# Reading a minibinder's interface with a DUF3795 protein

The surface this binder covers is a mostly helical face of a DUF3795 domain-containing protein from Thermotogota, where aromatic and sulfur-containing side chains lie among charged ones. The binder has 72 residues and three helices.

Target: MEELGFCGIDCTVCPAYQATIRNDAAMREKTAAEWTKMFGNDFEMEDIVCYGCQEREKPVFGYCDKCRVRLCALERGVLTCAECSDYVCEKLAEFYEQVPQEKARMDKRHEVFLRSQRPE

Starting binder: GPASSAEEEELFEAAREVMAEARRLDPSVLDGPNPEFFILYHQMRSAYNQGDLEEAREYVERMRELLRRLAQ

This is the structural model for those sequences.
């Protein structure tokens, strides 16, 4: 099953998500070491936890916790940003410059949403 | 290890170099509310994990493009 973030990113390919869902301490430790080298932060195993971008009660990874797109979507209560009347907002436009395939998928979802909003 | 290990090292080293420079230009870029570099890394890693090294290299190039824009 696909675990879609609010912006259309697939959470299932994220090692933090996978380590969390599998409860895999070795994967969590490896991910912490890799991300420390990649991003320059001092990640510990305890930092590598994420139940997915759309999770409201269980922990998400720190970048997800700060993401403008996620915070906006949570506040508005949308299923994804494709189901938002302001699609594509400035926040999404900046993001989609780098990931045009994700935008194409979300454009299709938005068309379905617009159809559902018509009176007929 | 084997040649695929050397290709892996080259790919991830290139990504690390981009990320390090991005942090020098803007310390909040990798830990702020607009995680574009993290997303590009995520996509690069996904392509690599699926065995598509050419696509993974394309995402590193997109990281370099983003870095060039940040440098302006």
């Amino acid at each position: 099953m696909e675990e879609l973030g609010f912006c259309g990113i697939d959470c299932t390919v994220c090692p933090a998500y996978q380590a969390t869902i599998r409860n895999d301490a070795a994967m969590r430790e490896k991910t912490a070491a890799e991300w420390t080298k990649m991003f320059g932060n001092d990640f510990e195993m305890e930092d590598i936890v994420c139940y997915g971008c759309q999770e409201r009660e269980k922990p998400v990874f720190g970048y997800c916790d700060k993401c403008r797109v996620r915070l906006c979507a949570l506040e508005r209560g949308v299923l994804t940003c494709a189901e938002c009347s302001d699609y594509v907002c400035e926040k999404l436009a900046e993001f989609y410059e780098q990931v045009p395939q994700e935008k194409a998928r979300m454009d299709k979802r938005h068309e379905v949403f617009l159809r559902s909003q018509r009176p007929e | 290890g084997p040649a695929s290990s050397a290709e892996e090292e080259e790919l991830f080293e290139a990504a690390r170099e981009v990320m390090a420079e991005a942090r020098r230009l803007d310390p909040s870029v990798l830990d702020g509310p607009n995680p574009e570099f993290f997303i590009l890394y995520h996509q690069m890693r996904s392509a690599y994990n699926q065995g598509d090294l050419e696509e993974a290299r394309e995402y590193v190039e997109r990281m370099r493009e983003l870095l060039r824009r940040l440098a302006q």

All structures and binding calls here come from computation, with no experiment behind them. Each mutant is built on the incumbent, the best design so far, and compared with it.

## Helix 2 and its neighbors

The first swap is S46A, where the binder's Ser46 rests against target Val13. The predicted binding call is a large improvement over the starting design, so Ala46 carries forward. Alanine touches the same valine. Losing a hydroxyl beside a nonpolar group may help, as may alanine's preference for helices, but the contacts alone don't explain so large a gain.

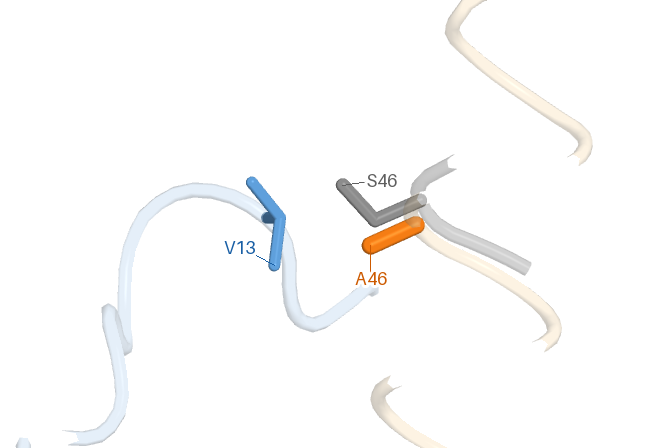
S46A beside target Val13, with the old side chain gray, the new one orange and target residues blue. Throughout, dashed lines are the polar contacts of just the one model drawn; the text goes by what most predictions agree on, which may be fewer bonds.

Next door, R45K replaces a binder arginine that leans on target Pro15 and forms a salt bridge with target Glu34. The R45K variant shows far poorer predicted binding, and no reliable docking emerges. Lysine keeps the charge, so arginine's reach and broad hydrogen-bonding group probably matter too.

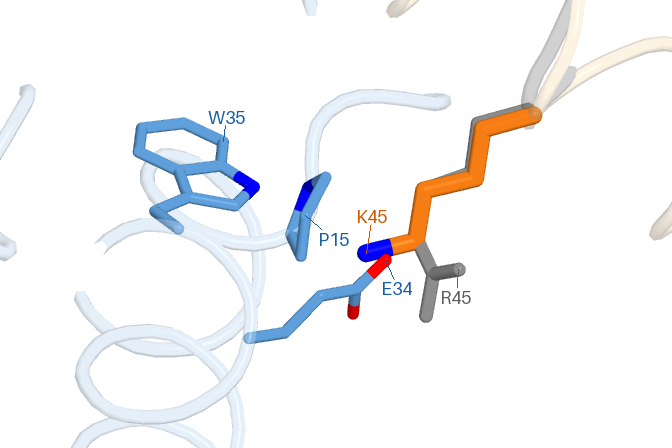
R45K laid onto the earlier design's pose, with target Pro15, Glu34 and Trp35.

E36P, F38Y and L40F come together. Binder Glu36 only grazes target Glu94, Phe95 and Gln98, binder Phe38 nestles among target Trp35, Phe39, Phe61 and Tyr63, and binder Leu40 meets target Gln98. With these in place, the binder is predicted to underperform the incumbent badly. Its placement becomes uncertain. Proline could disturb the helix, or the added hydroxyl or ring could crowd the interface, but these effects can't be separated.

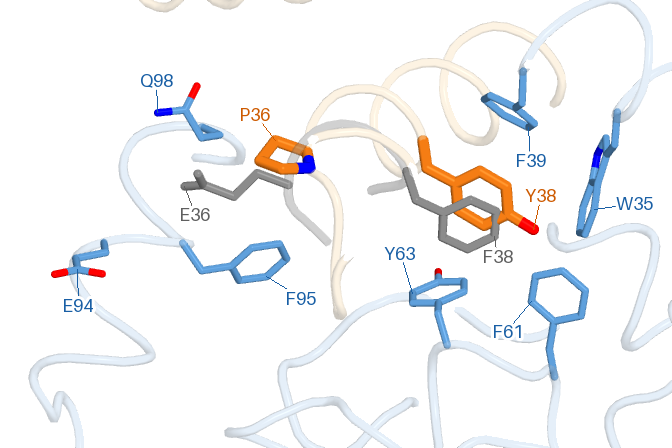
F38Y and E36P, with target Trp35, Phe39, Phe61, Tyr63, Glu94, Phe95 and Gln98.

E36R and R69K change that same lightly engaged binder Glu36, along with binder Arg69, which pairs with target Glu97. This form is predicted to grip the target more tightly, and both swaps carry forward. Arg36 makes a salt bridge with target Glu94 and lies against target Gln98, while Lys69 only brushes Glu97. Binder Asn34 switches its hydrogen bond from target Arg68 to Glu94. Turning like-charge proximity into attraction is a plausible cause, though neither swap is tested alone.

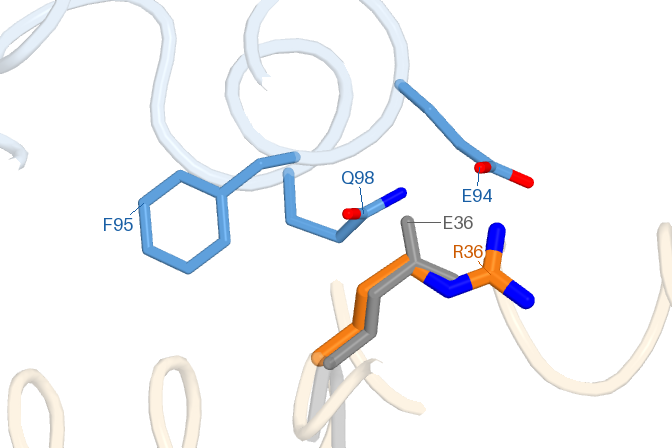
E36R with target Glu94, Phe95 and Gln98.

Y41L removes a binder tyrosine that hydrogen-bonds to target Glu34 and Trp35 and presses against target Trp35, Met38 and Phe39. What it produces is much weaker predicted binding. Leucine keeps only the Phe39 contact, and new contacts from binder helix 1 don't compensate. The site seems to want both a broad ring and a polar tip.

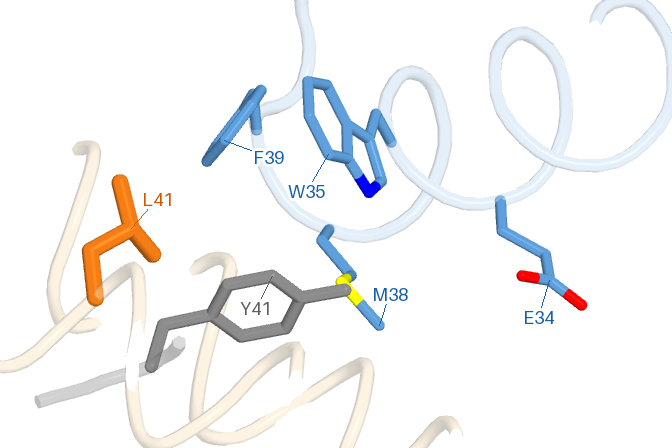
Y41L with target Glu34, Trp35, Met38 and Phe39.

## The loop and the aromatic patch

N34A and Q43M replace two hydrogen bonders: binder Asn34 reaches target Glu94, and binder Gln43 reaches target Glu102 while touching target Ile9. For this pair, the computed call is binding greatly weakened relative to the incumbent. Ala34 finds no lasting partner, and Met43 merely lies against Glu102. Leaving these carboxylates without their donors probably costs something, though each swap's share is unknown.

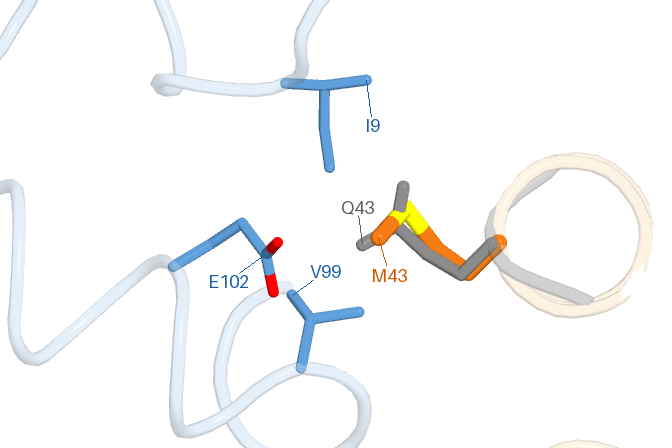
Q43M with target Ile9, Val99 and Glu102.

N34Y, P35L and Y59M alter binder Asn34 again, binder Pro35, which sits against target Cys67, and binder Tyr59, which hydrogen-bonds to target Gln101. The mutant shows far poorer modelled binding. Tyr34 now touches target Phe39 and Tyr63 and bonds to the Phe39 backbone, Leu35 meets target Tyr63 and Cys67, and Met59 has no steady partner. Binder Leu30 and Asp31 lose their contacts, suggesting that the loop rearranges and sacrifices its original fit.

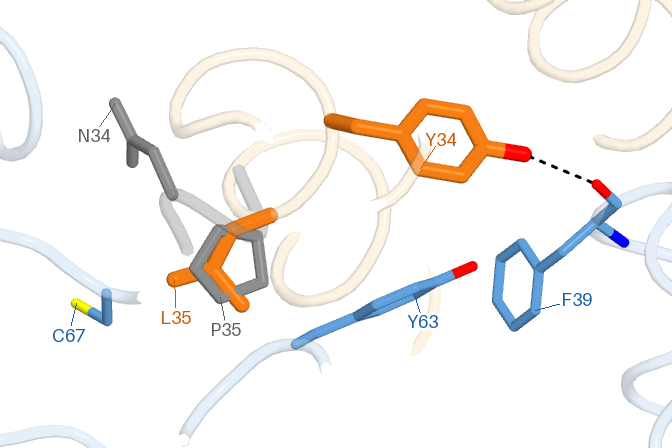
N34Y and P35L, with the old binder laid onto the new pose, near target Phe39, Tyr63 and Cys67.

A46S restores serine where binder Ala46 touches target Val13. With it in place, the binder is predicted to roughly match the incumbent, which stays. Serine keeps the valine contact. This tempers the first result: alanine's advantage may depend on the background, which now includes Arg36 and Lys69, and the contacts don't show why.

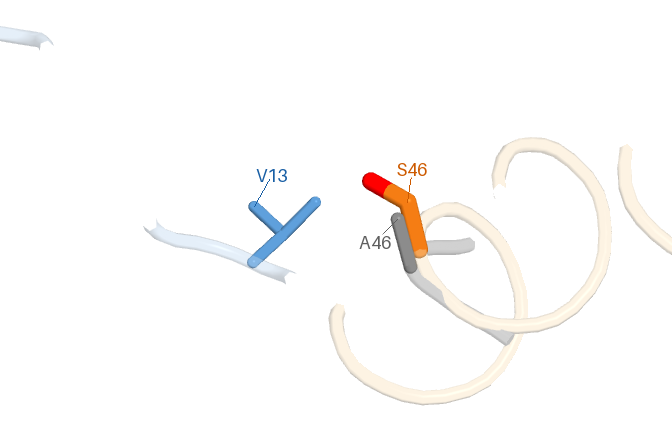
A46S beside target Val13.

F38M puts methionine in place of the binder ring surrounded by target Trp35, Phe39, Phe61 and Tyr63. The F38M form is expected to grip the target far less tightly. Methionine retains Phe39 and Tyr63 but misses the other rings, and binder Tyr41 also loses its hold on target Trp35. A flexible hydrophobic chain apparently can't fill this aromatic pocket as phenylalanine does.

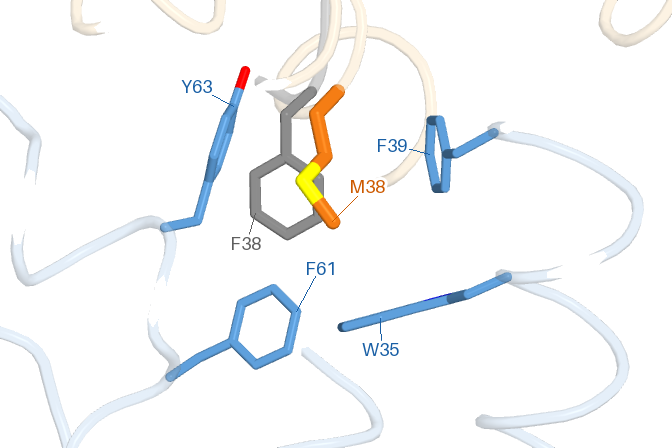
F38M with target Trp35, Phe39, Phe61 and Tyr63.

P33K and R45F change binder Pro33, whose backbone bonds to the backbone of target Arg68, and binder Arg45, the partner of target Glu34. Together they produce much weaker predicted binding, with no trustworthy arrangement of the complex. Phenylalanine can't form the salt bridge, and the loss agrees with the R45K result, but Lys33 might contribute too.

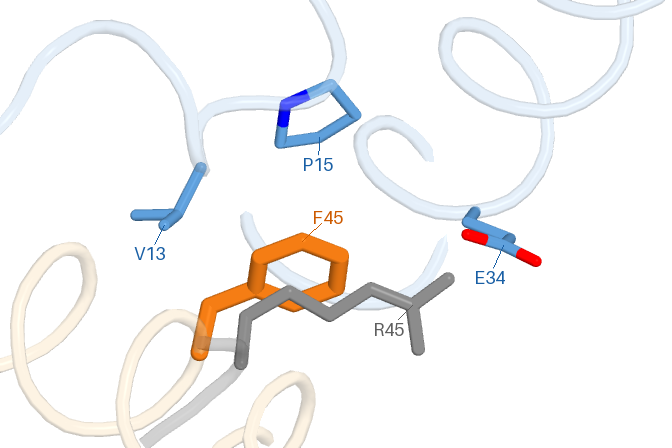
R45F with target Val13, Pro15 and Glu34.

## Around the target's Cys14 and Met38

A3P, E8F and H42I arrive together. Binder Ala3 and Glu8 have no regular target partners, while binder His42 touches target Ile9 and Cys14 and bonds to the backbone of target Asp10. The predicted call is improved binding, and all three carry forward. Pro3 stays out of contact, Phe8 skims target Glu34, and Ile42 fits against target Cys14 and Trp35. Binder Phe12 also gains target Lys37 and Met38, although binder Tyr41 loses Trp35. Nonpolar packing may suit position 42 better than histidine's hydrogen bond, but the credit belongs to the group.

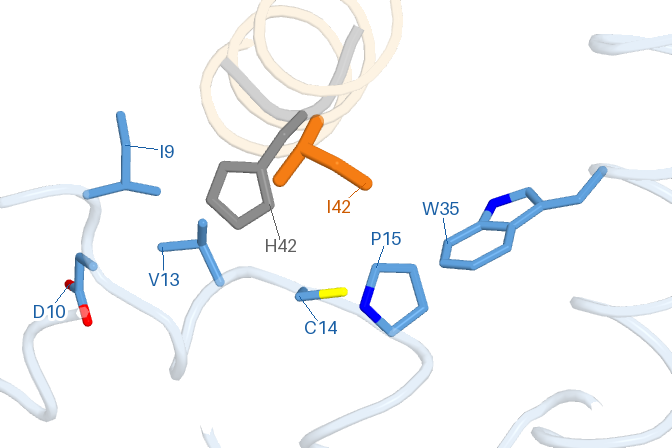
H42I with target Ile9, Asp10, Val13, Cys14, Pro15 and Trp35.

M19W, N34H and I42M replace binder Met19, which lies across target Met38 and Phe39, binder Asn34 with its bond to target Glu94, and the newly installed Ile42. This variant shows poorer predicted binding. Trp19 reaches target Phe39 and Tyr63, His34 moves to target Cys67, Val69 and Phe95, and Met42 adds target Pro15 to isoleucine's partners. However, the Glu94 bond and binder Asp31's contacts disappear. As in the N34Y mutant, extra packing may not repay a disturbed loop.

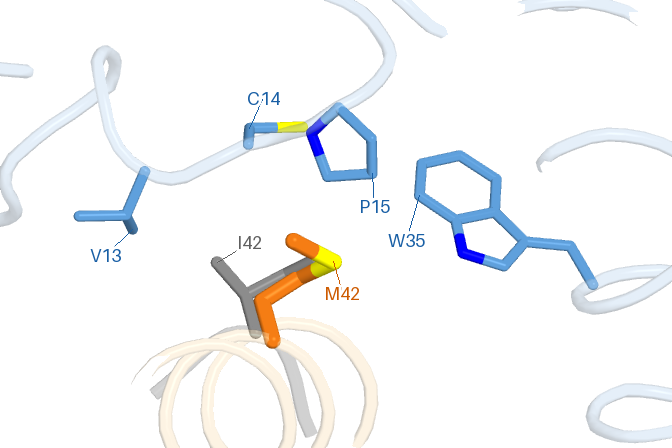
I42M with target Val13, Cys14, Pro15 and Trp35.

A15D, R23S and L40Q affect binder Ala15 against target Met38, binder Arg23, which bonds to the backbone of target Phe39 and Gly40, and binder Leu40 against target Gln98. With these in place, the binder is predicted to fall far short of the incumbent, and it has no dependable docking. A charge beside methionine, a side chain too short to reach the backbone, or lost hydrophobic contact could each be responsible.

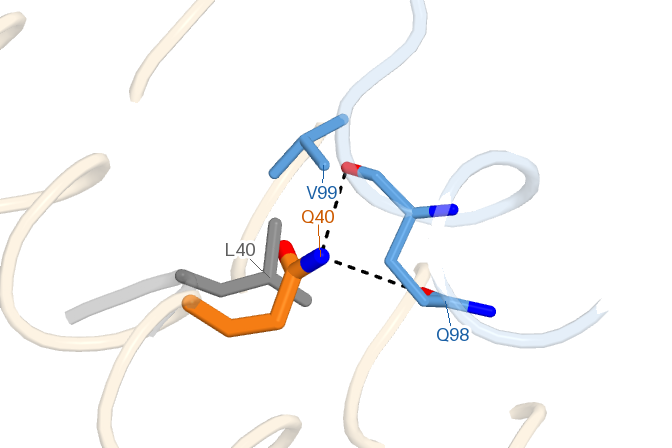
L40Q with target Gln98 and Val99.

F12K, R23Y and Y41V change binder Phe12, which covers target Glu34, Lys37 and Met38, binder Arg23 with those backbone bonds, and binder Tyr41, which bonds to target Glu34 and touches target Met38 and Phe39. This form is modelled to grip the target far less tightly. Lys12 hardly reaches Met38, Tyr23 has no stable contact, and Val41 keeps the packing but loses the hydrogen bond. That echoes Y41L, though all three losses could count.

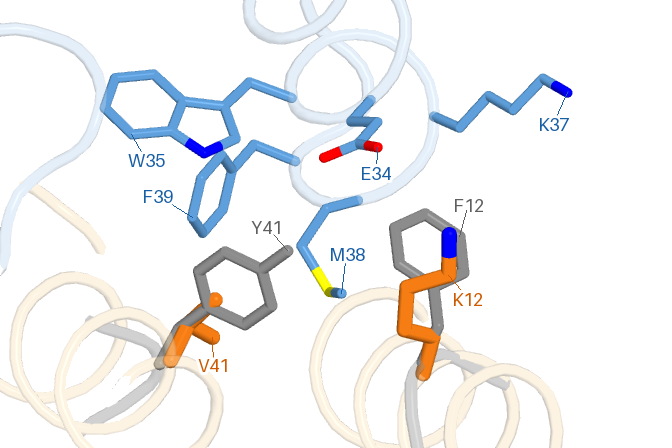
Y41V and F12K with target Glu34, Trp35, Lys37, Met38 and Phe39.

## Helix 1 and the loop backbone

A15S adds a hydroxyl where binder Ala15 meets target Met38. What it produces is essentially unaltered predicted binding, so the incumbent stays. Serine keeps the contact, suggesting that a small, uncharged side chain is enough here.

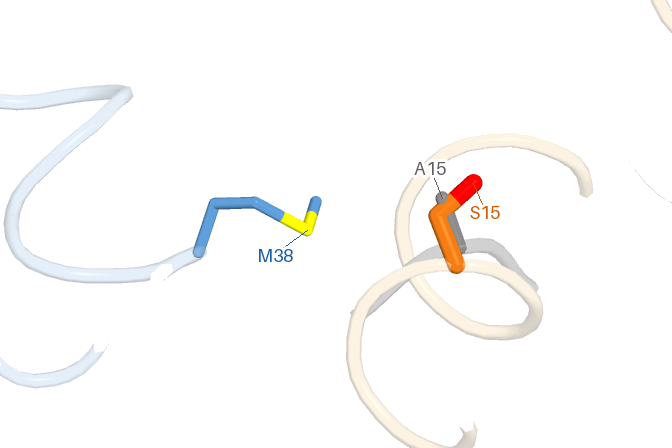
A15S beside target Met38.

P33D replaces the binder proline that shares a backbone hydrogen bond with target Arg68. The computed call is about unchanged relative to the incumbent, and the swap is not kept. Aspartate preserves that bond and also rests against Arg68. Because the bond uses main-chain atoms, it probably doesn't need proline's ring.

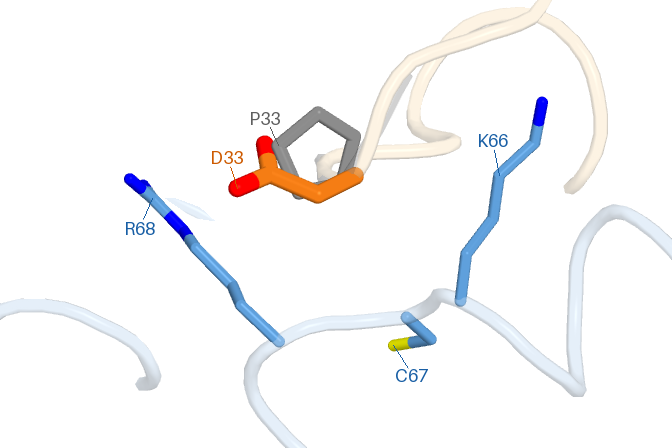
P33D with target Lys66, Cys67 and Arg68.

## What this target wants

The best design carries A3P, E8F, E36R, H42I, S46A and R69K. It is predicted to bind far better than the start, with a confidently modelled interface.

Final binder: GPPSSAEFEELFEAAREVMAEARRLDPSVLDGPNPRFFILYIQMRAAYNQGDLEEAREYVERMRELLRKLAQ

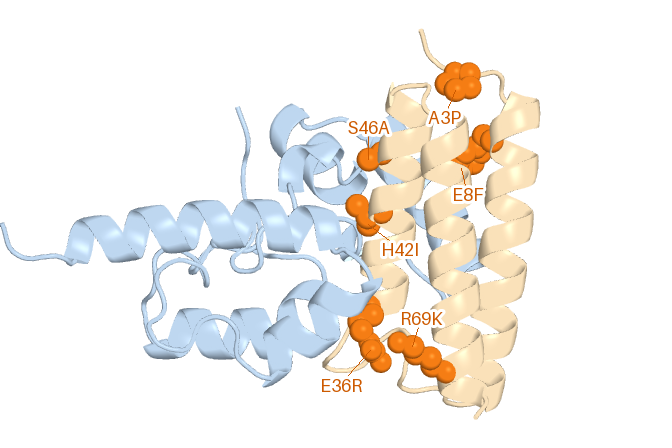
The whole final complex, with the target pale blue, the binder pale orange and side chains that differ from the start as orange spheres.

The predictions favor three helix 2 residues most clearly, each backed by a single swap: Phe38 in the target's aromatic pocket, Tyr41 spanning target Glu34, Met38 and Phe39, and Arg45 paired with target Glu34. Even a similar hydrophobic chain or the same charge is a poor substitute.

Evidence from combined swaps is less certain. It favors a positive side chain at binder position 36 facing target Glu94, isoleucine at 42 against target Cys14 and Trp35, and hydrogen-bond donors at 23, 34 and 43, namely arginine, asparagine and glutamine. It also supports keeping binder Phe12 and Met19 over target Met38, and Leu40 against target Gln98. In the final model, binder Lys69 pairs with target Glu97.

Small residues suit binder positions 15 and 46, with alanine the safer choice at 46, and position 33 accepts proline or aspartate. The predictions argue against shrinking the aromatic anchors, stripping polar partners from the target's glutamates, or adding loop bulk that displaces existing contacts.